Mutations in a nanobody directed at a Rhodococcus MerR regulator

The target is a DNA-binding transcriptional MerR regulator from Rhodococcus.

Target sequence: MTRTSGISEPPGLYAISATAELSGFTIGTLRLYEQYGLITPTRTKGGARRYSDADLTRLGRITELIADGINLVGIRRVLELEESTAALRRDNRRLSEDNTQLRTERKASSS

Starting nanobody, numbered sequentially: QVQLVETGGGLVQAGGSLRLSCATSGFPIKHFAVGWYRQAPGKERELVASITRDGSTKYADSVKGRFTISRDNAKNTISLEMNSLKPDDTAVYYCNIFYPEGHTISNWGQGTQVTVSS

The predicted pose of the binder on its target:
């Protein structure tokens, strides 16, 4: 009963060594990206870093940008713009839906 | 543990077709660009095809128009459809996350052998 699967990680959380292996970045580079605010891993009670799905998504995007020849400062700017654009698109979609609902309610109450 | 399992290789005559598949476990590939690589005897491993997270594809000139890479993030699989196969396509084929040029990739599966006879 006691066979250790030993290296299993919970879905959506990864240790720093697994993340480095998956992403192709060194552990030192992952720490640098954390310092620059490009990724924001959480910590276990013992202090070990854990990388989320959001961190993996950002790392995946970083590898694509490096392949395009963009340096770290540029990568930060692109990621910030992409996040801002996504947030604005979500807000726009929500406001458009609210506006449609309000117009439907006005029609129903004033006719 | 992270695992990569390539399947679908075999012996095929020139002009034939094969479809390779790669199953991954232990990490969600949906976050990364992925690729197929190949290594012929006595040669370095080379990138054959890649596909980004949003579906943009790139191909080595030697396979362009004949090979098609695809991904199914829900199943954690990557596929390579190979048509009009040539003897020069003979190699062991591997899948992995796409890494920028200059990175060292150490986490490889066993690969799947593709042999194209004349």
């Amino acid at each position: 009963m006691t066979r250790t699967s030993g290296i299993s990680e919970p879905p959506g959380l990864y240790a720093i060594s697994a993340t480095a292996e998956l992403s192709g970045f060194t552990i030192g580079t992952l720490r640098l990206y954390e310092q620059y605010g490009l990724i924001t891993p959480t910590r276990t009670k013992g202090g070990a870093r854990r990388y989320s799905d959001a961190d993996l998504t950002r790392l995946g995007r970083i590898t694509e940008l490096i392949a395009d020849g963009i340096n770290l400062v540029g990568i930060r700017r692109v990621l910030e713009l992409e996040e801002s654009t996504a947030a604005l698109r979500r807000d726009n979609r929500r406001l458009s839906e609210d506006n449609t609902q309000l117009r439907t309610e006005r029609k129903a109450s004033s006719s | 543990q992270v695992q990569l399992v390539e399947t679908g290789g075999g012996l095929v005559q020139a002009g034939g077709s094969l479809r390779l598949s790669c199953a991954t476990s232990g990490f969600p590939i949906k976050h990364f660009a992925v690729g197929w690589y190949r290594q012929a005897p006595g040669k370095e491993r080379e990138l054959v095809a890649s596909i980004t997270r949003d579906g943009s594809t790139k191909y080595a000139d030697s396979v362009k128009g004949r090979f098609t890479i695809s991904r199914d993030n829900a199943k954690n699989t990557i596929s390579l459809e190979m048509n009009s196969l040539k003897p020069d396509d003979t190699a062991v084929y591997y899948c992995n996350i796409f890494y920028p040029e200059g990175h060292t990739i150490s986490n490889w599966g066993q690969g799947t052998q593709v042999t194209v006879s004349s």

All structures and binding outcomes described here come from computation rather than experiment.

1. Thr52Lys changes a binder CDR2 residue that rests against target Glu64. Set against the starting sequence, the variant is a stronger predicted binder. Lys52 keeps the Glu64 contact and forms a salt bridge with target Asp68, which probably outweighs the nearby positive charge of target Arg61. This design becomes the parent sequence.

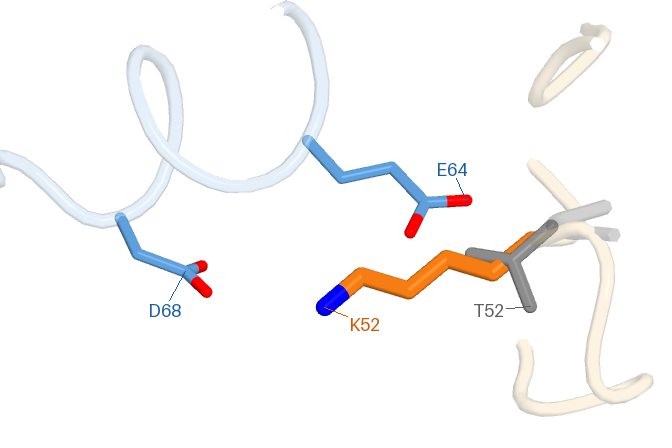
Thr52Lys beside target Glu64 and Asp68, with the old side chain in gray, the new one in orange and target residues in blue. In every panel, a dashed line is a polar contact in that particular model; the discussion ignores those that don't recur across predictions.

2. Phe27Tyr/Arg53Thr/His103Tyr alters all three binder CDRs. Phe27 touches target Leu22, Arg53 lies against target Arg61 and forms a salt bridge with Glu64, and His103 touches target Phe25. The model indicates essentially unaltered binding, and the parent sequence is retained. Tyr27 adds a hydrogen bond to the target Leu22 backbone, Thr53 trades the salt bridge for a hydrogen bond, and Tyr103 also reaches target Ile66. These changes may offset one another, or each may matter little.

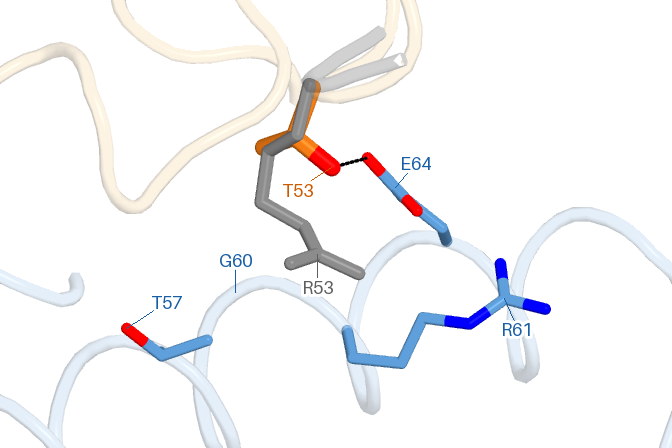
Arg53Thr with target Thr57, Gly60, Arg61 and Glu64.

3. Pro28Ser/Tyr99Lys replaces a CDR1 proline that grazes target Tyr14, Leu22 and Leu56, and a CDR3 tyrosine lying on target Ser23 and Gly24. Versus the parent sequence, the variant is probably the stronger binder, and both mutations are carried forward. Ser28 has no persistent contact, while Lys99 covers the same residues as the tyrosine. The contacts do not explain the gain.

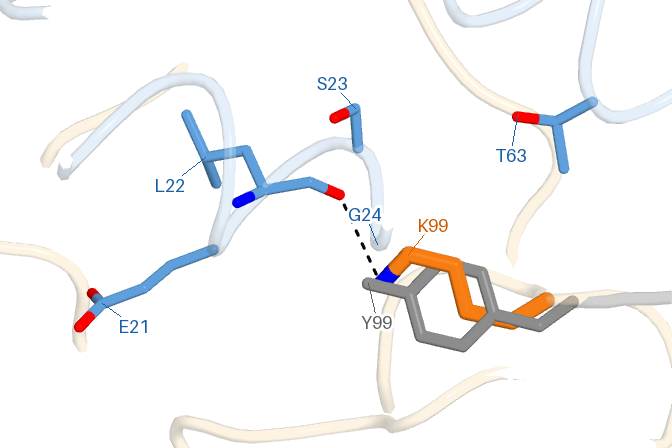
Tyr99Lys with target Glu21 to Gly24 and Thr63.

4. Phe98Leu/His103Gln lies in CDR3, where Phe98 contacts target Thr63 and Ala67, and His103 skims target Gly24, Phe25 and Ile66. Given these mutations, predicted binding drops, and neither is kept. Leu98 holds only Thr63, Gln103 hydrogen-bonds to the target Thr26 backbone, and binder Pro100 exchanges target Ile66 and Ala67 for Gly24 and Phe25. Reduced packing on the helix bearing Ala67 is a plausible cause.

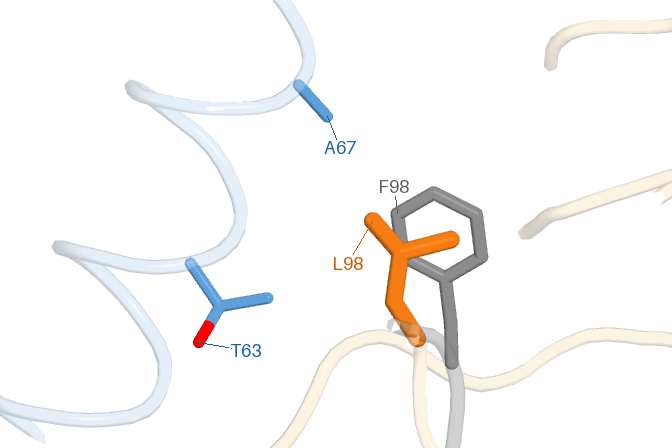
Phe98Leu with target Thr63 and Ala67.

5. Lys52Leu/Phe98Glu/Ser106Thr replaces the lysine paired with target Asp68, the ring on target Thr63 and Ala67, and a CDR3 serine grazing target Glu21. After these mutations, the nanobody is expected to bind far more loosely, so the parent sequence stands. Leu52 touches target Glu64 but forms no salt bridge, Glu98 only brushes Thr63, and Thr106 remains peripheral. Removing a positive charge and adding a negative one probably suits this acidic stretch of helix poorly.

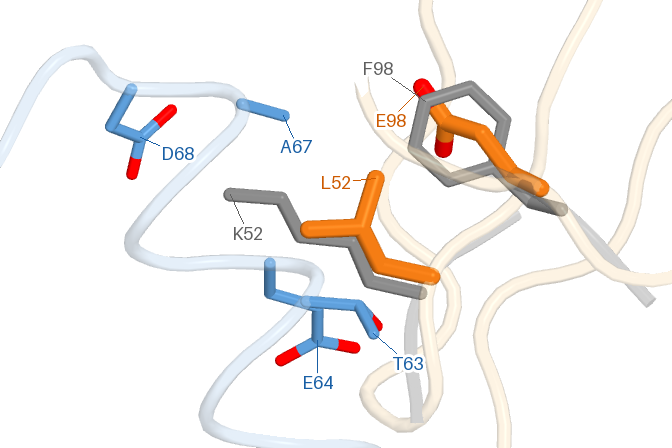
Lys52Leu/Phe98Glu with target Thr63, Glu64, Ala67 and Asp68.

6. Phe32His/Lys52Gly changes the CDR1 ring lying on target Gly60 and the lysine that meets target Glu64 and Asp68. In the model, the variant seems to bind much less strongly than the parent sequence, and it is set aside. No reliable binding geometry emerges, so its contacts are unknown. Glycine cannot form the salt bridge, and histidine may cover the helix at Gly60 less well.

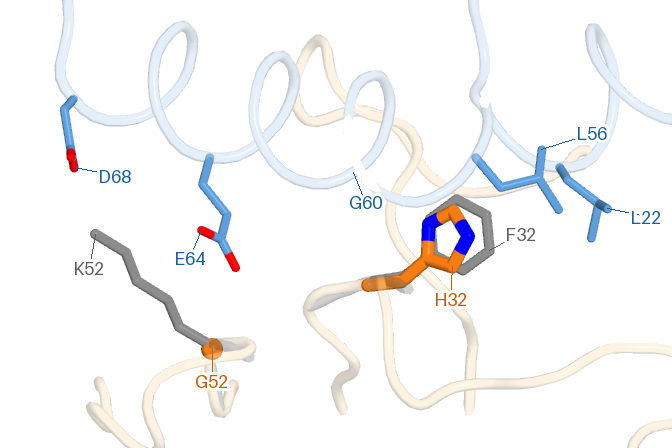
Phe32His/Lys52Gly laid onto the parent pose, with target Leu22, Leu56, Gly60, Glu64 and Asp68.

7. His31Phe/Ala33Gly lies in CDR1. His31 contacts target Asp53 and Leu56 and hydrogen-bonds to the Asp53 backbone and Thr57, while binder Ala33 touches target Glu64. Set against the parent sequence, the variant is a far weaker predicted binder and is discarded. Phe31 lies against the same target residues without hydrogen bonds, and Gly33 scarcely reaches Glu64. Either loss could contribute, as could glycine's flexibility.

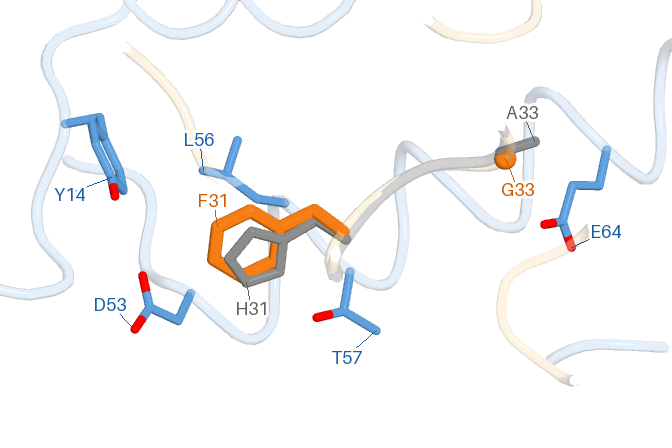
His31Phe/Ala33Gly with target Tyr14, Asp53, Leu56, Thr57 and Glu64.

8. His31Val alone replaces the histidine bonded to target Asp53 and Thr57. The model reports severely impaired binding, and the histidine stays. Val31 still touches target Asp53 and Leu56 but makes neither hydrogen bond, and binder Arg53 loses its backbone hydrogen bond with target Glu64. Nonpolar packing apparently cannot substitute for the polar contacts of the imidazole ring.

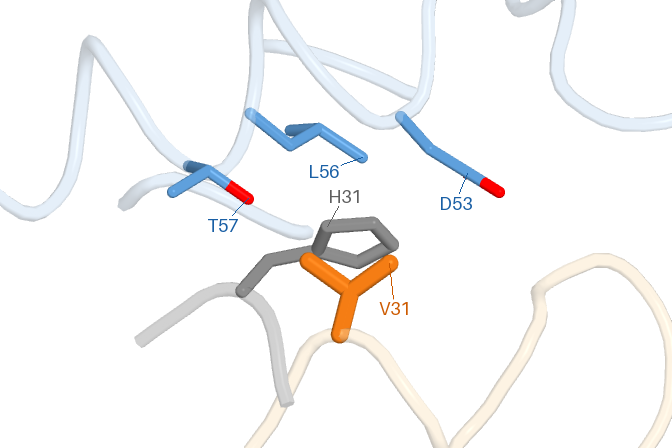
His31Val with target Asp53, Leu56 and Thr57.

9. Phe98Leu alone changes the ring contacting target Thr63 and Ala67. Versus the parent sequence, the variant is predicted to be the weaker binder and is not adopted. The pose shifts, and binder Leu98 and Pro100 both lose Ala67. New contacts, including a salt bridge from binder Lys58 to target Asp68, do not compensate. Phenylalanine probably helps seat CDR3 on this helix, and its loss could also account for design 4.

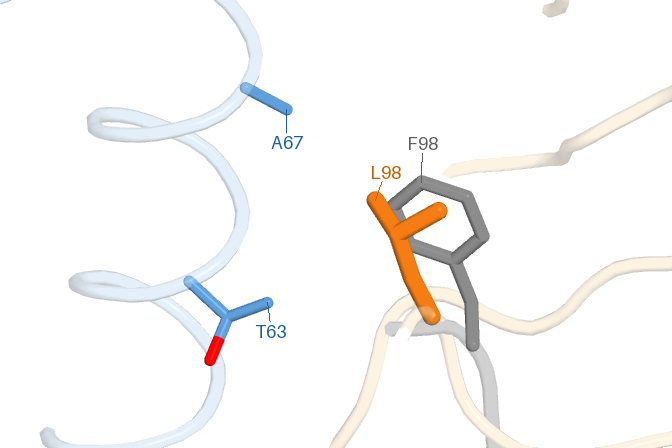
Phe98Leu with target Thr63 and Ala67.

10. Phe32Val/Ala33Trp/Ile97Thr changes CDR1 and CDR3 residues that touch target Gly60, Glu64 and Leu22, respectively. With these mutations, computed binding falls sharply, and the parent sequence is retained. In a shifted pose, Val32 leaves Gly60, Trp33 spreads over target Thr63, Glu64 and Ala67, and Thr97 hydrogen-bonds to the target backbone at Glu21 and Leu22. Binder Phe98 loses Ala67, suggesting that the bulky tryptophan displaces existing packing, although its effect is not isolated.

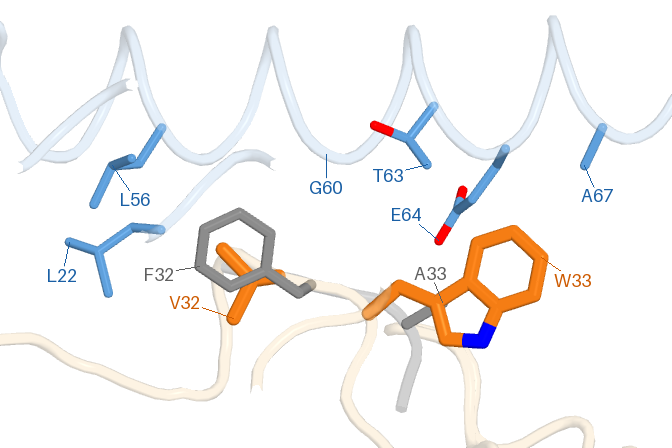
Phe32Val/Ala33Trp with target Leu22, Leu56, Gly60, Thr63, Glu64 and Ala67.

11. His31Tyr/Lys52Ser replaces the histidine bonded to target Asp53 and Thr57 and the lysine paired with target Asp68. After these mutations, the modelled nanobody binds far more loosely, and neither is kept. Tyr31 hydrogen-bonds to Asp53 but misses its backbone and Thr57, while Ser52 only grazes target Glu64. Binder Lys58 picks up Asp68, but these substitute interactions seem unable to replace the originals.

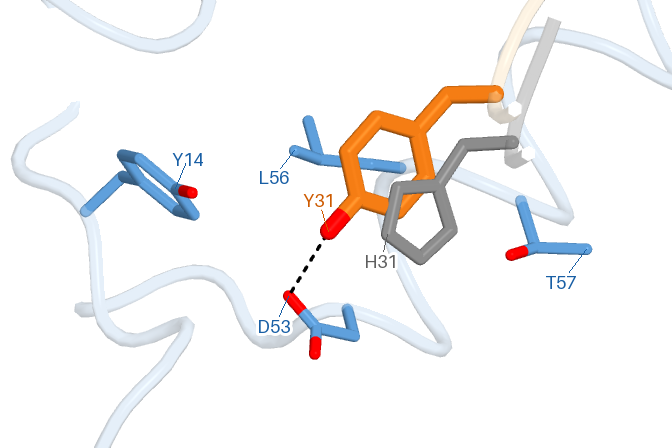
His31Tyr with target Tyr14, Asp53, Leu56 and Thr57.

12. Lys30Ser/Glu101Pro/His103Gln changes a CDR1 lysine and a CDR3 glutamate, both without stable target contacts, and the histidine skimming target Gly24, Phe25 and Ile66. From the prediction, it seems that the variant binds more strongly than the parent sequence, which it replaces. Gln103 now lies against Gly24 and Phe25 and hydrogen-bonds to the target Ser23 backbone and Thr63. Binder Lys99 and Asn107 gain hydrogen bonds to target Glu21, while Ser30 and Pro101 remain unengaged. Because Gln103 sits differently in design 4, its value may depend on context, such as retained Phe98 or a loop stiffened by Pro101.

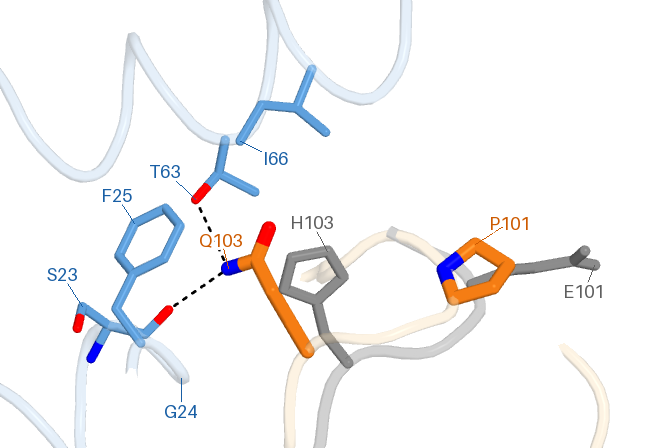
Glu101Pro/His103Gln with target Ser23, Gly24, Phe25, Thr63 and Ile66.

13. Phe27Trp/Arg53Lys/Ser106Lys alters the ring on target Leu22, the arginine sharing a backbone hydrogen bond with target Glu64, and the serine near target Glu21. Set against the parent sequence, the variant is a much weaker predicted binder and is dropped. Trp27 and Lys53 preserve those contacts, and Lys106 finds no lasting partner. Binder Ile97 loses Leu22, and binder Lys99 and Asn107 lose their hydrogen bonds to Glu21. These indirect changes may explain the decline, but cannot be traced to one mutation.

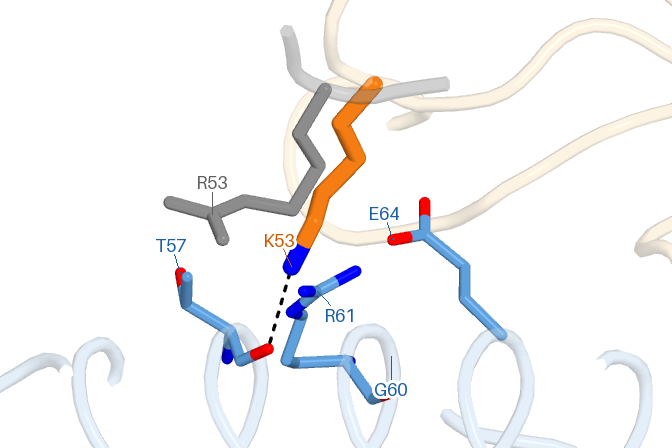
Arg53Lys with target Thr57, Gly60, Arg61 and Glu64.

14. Ala33Phe/Phe98Leu/Thr104Asp changes the residues touching target Glu64 and Ala67, plus a CDR3 threonine bonded backbone to backbone with target Gly24. The model gives greatly impaired binding, so the parent sequence stands. The pose moves, with Phe33 covering target Thr63, Glu64 and Ala67, Leu98 hardly engaged and Asp104 detached from Gly24. Binder Phe32 also loses target Gly60. Crowding at position 33 may add to the cost of Phe98Leu seen earlier.

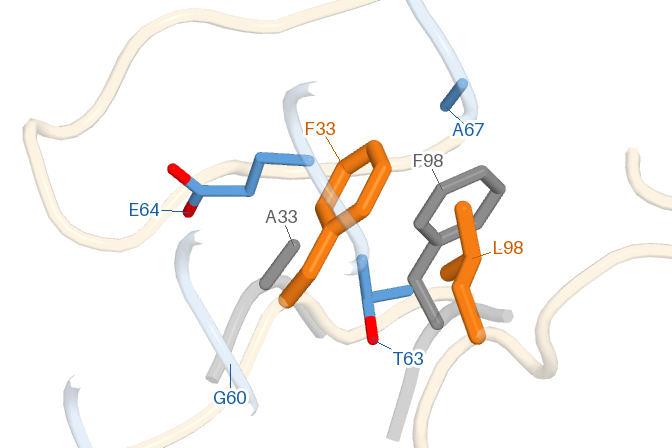
Ala33Phe/Phe98Leu with target Gly60, Thr63, Glu64 and Ala67.

15. Ala33Phe/Lys52Asn/Thr104Asn replaces binder partners of target Glu64, Asp68 and Gly24, respectively. Versus the parent sequence, the variant is predicted to be by far the weaker binder and is rejected. Its placement is too uncertain to assign contacts. Added bulk at position 33 and lost charge at position 52 are both plausible causes.

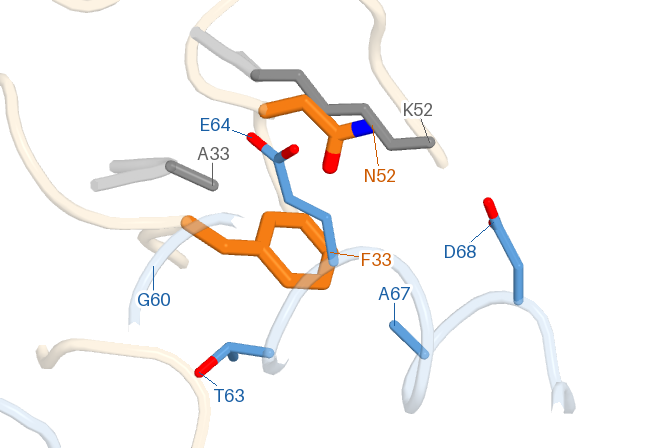
Ala33Phe/Lys52Asn with target Gly60, Thr63, Glu64, Ala67 and Asp68.

16. Phe27Tyr/Lys52Gly/Asn107Pro changes the ring on target Leu22, the lysine paired with target Asp68, and a CDR3 asparagine hydrogen-bonded to target Glu21. Given these mutations, predicted binding drops steeply, and none is carried forward. Tyr27 keeps Leu22 in a shifted pose, but Gly52 loses the salt bridge and Pro107 leaves Glu21. These polar losses probably dominate, even though binder Lys58 again reaches Asp68.

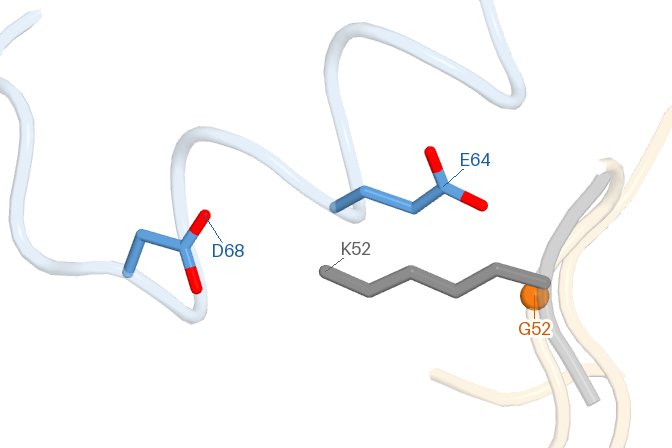
Lys52Gly with target Glu64 and Asp68.

17. Phe32Tyr/Phe98Trp enlarges two binder rings, the first touching target Leu22 and Gly60 and the second target Ala67. After these mutations, the nanobody is expected to bind much more loosely, and the parent sequence is kept. The complex cannot be modelled with confidence, so contacts offer no explanation. One or both sites may lack room for a larger side chain.

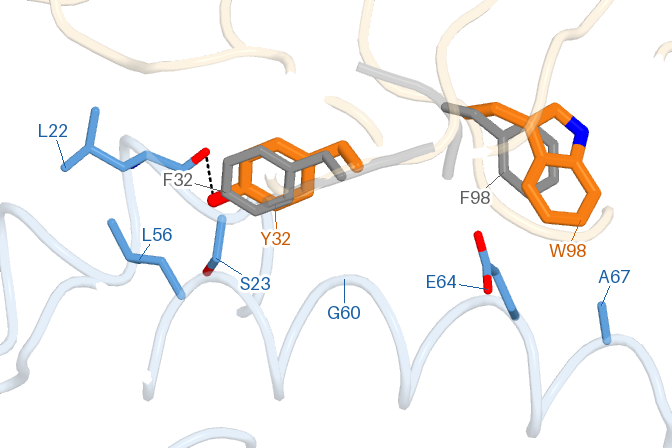
Phe32Tyr/Phe98Trp with target Leu22, Ser23, Leu56, Gly60, Glu64 and Ala67.

The best overall is design 12, which carries Pro28Ser/Lys30Ser/Thr52Lys/Tyr99Lys/Glu101Pro/His103Gln. It is predicted to bind far better than the starting nanobody, through a confidently modelled interface.

Final sequence: QVQLVETGGGLVQAGGSLRLSCATSGFSISHFAVGWYRQAPGKERELVASIKRDGSTKYADSVKGRFTISRDNAKNTISLEMNSLKPDDTAVYYCNIFKPPGQTISNWGQGTQVTVSS

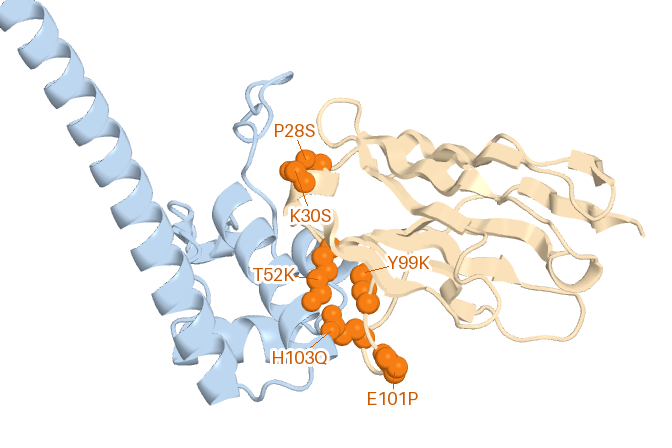
The final complex, with the target in pale blue, the binder in pale orange and side chains that differ from the start as orange spheres.

Along the target's helical surface from Asp53 to Asp68, the predictions favor polar anchors with close nonpolar packing between them. Single mutations support three binder choices: histidine at 31 for hydrogen bonds to target Asp53 and Thr57, lysine at 52 for a salt bridge to target Asp68, and phenylalanine at 98 against target Ala67. Binder Phe32 and the small Ala33 also appear preferred, though they change only in combination. Binder Pro100, never mutated, covers target Thr63, Ile66 and Ala67.

At target Glu21 to Phe25, the favored design places hydrophobic Phe27 and Ile97 on target Leu22 and supplies hydrogen bonds from binder Lys99, Gln103, Asn107 and the Thr104 backbone. The predictions disfavor designs that remove the charge at binder position 52, replace His31 with a nonpolar or larger ring side chain, put a bulky aromatic at 33, or change the size or polarity of Phe32 or Phe98. Contacts gained through a shifted pose do not make up for those lost in any design here.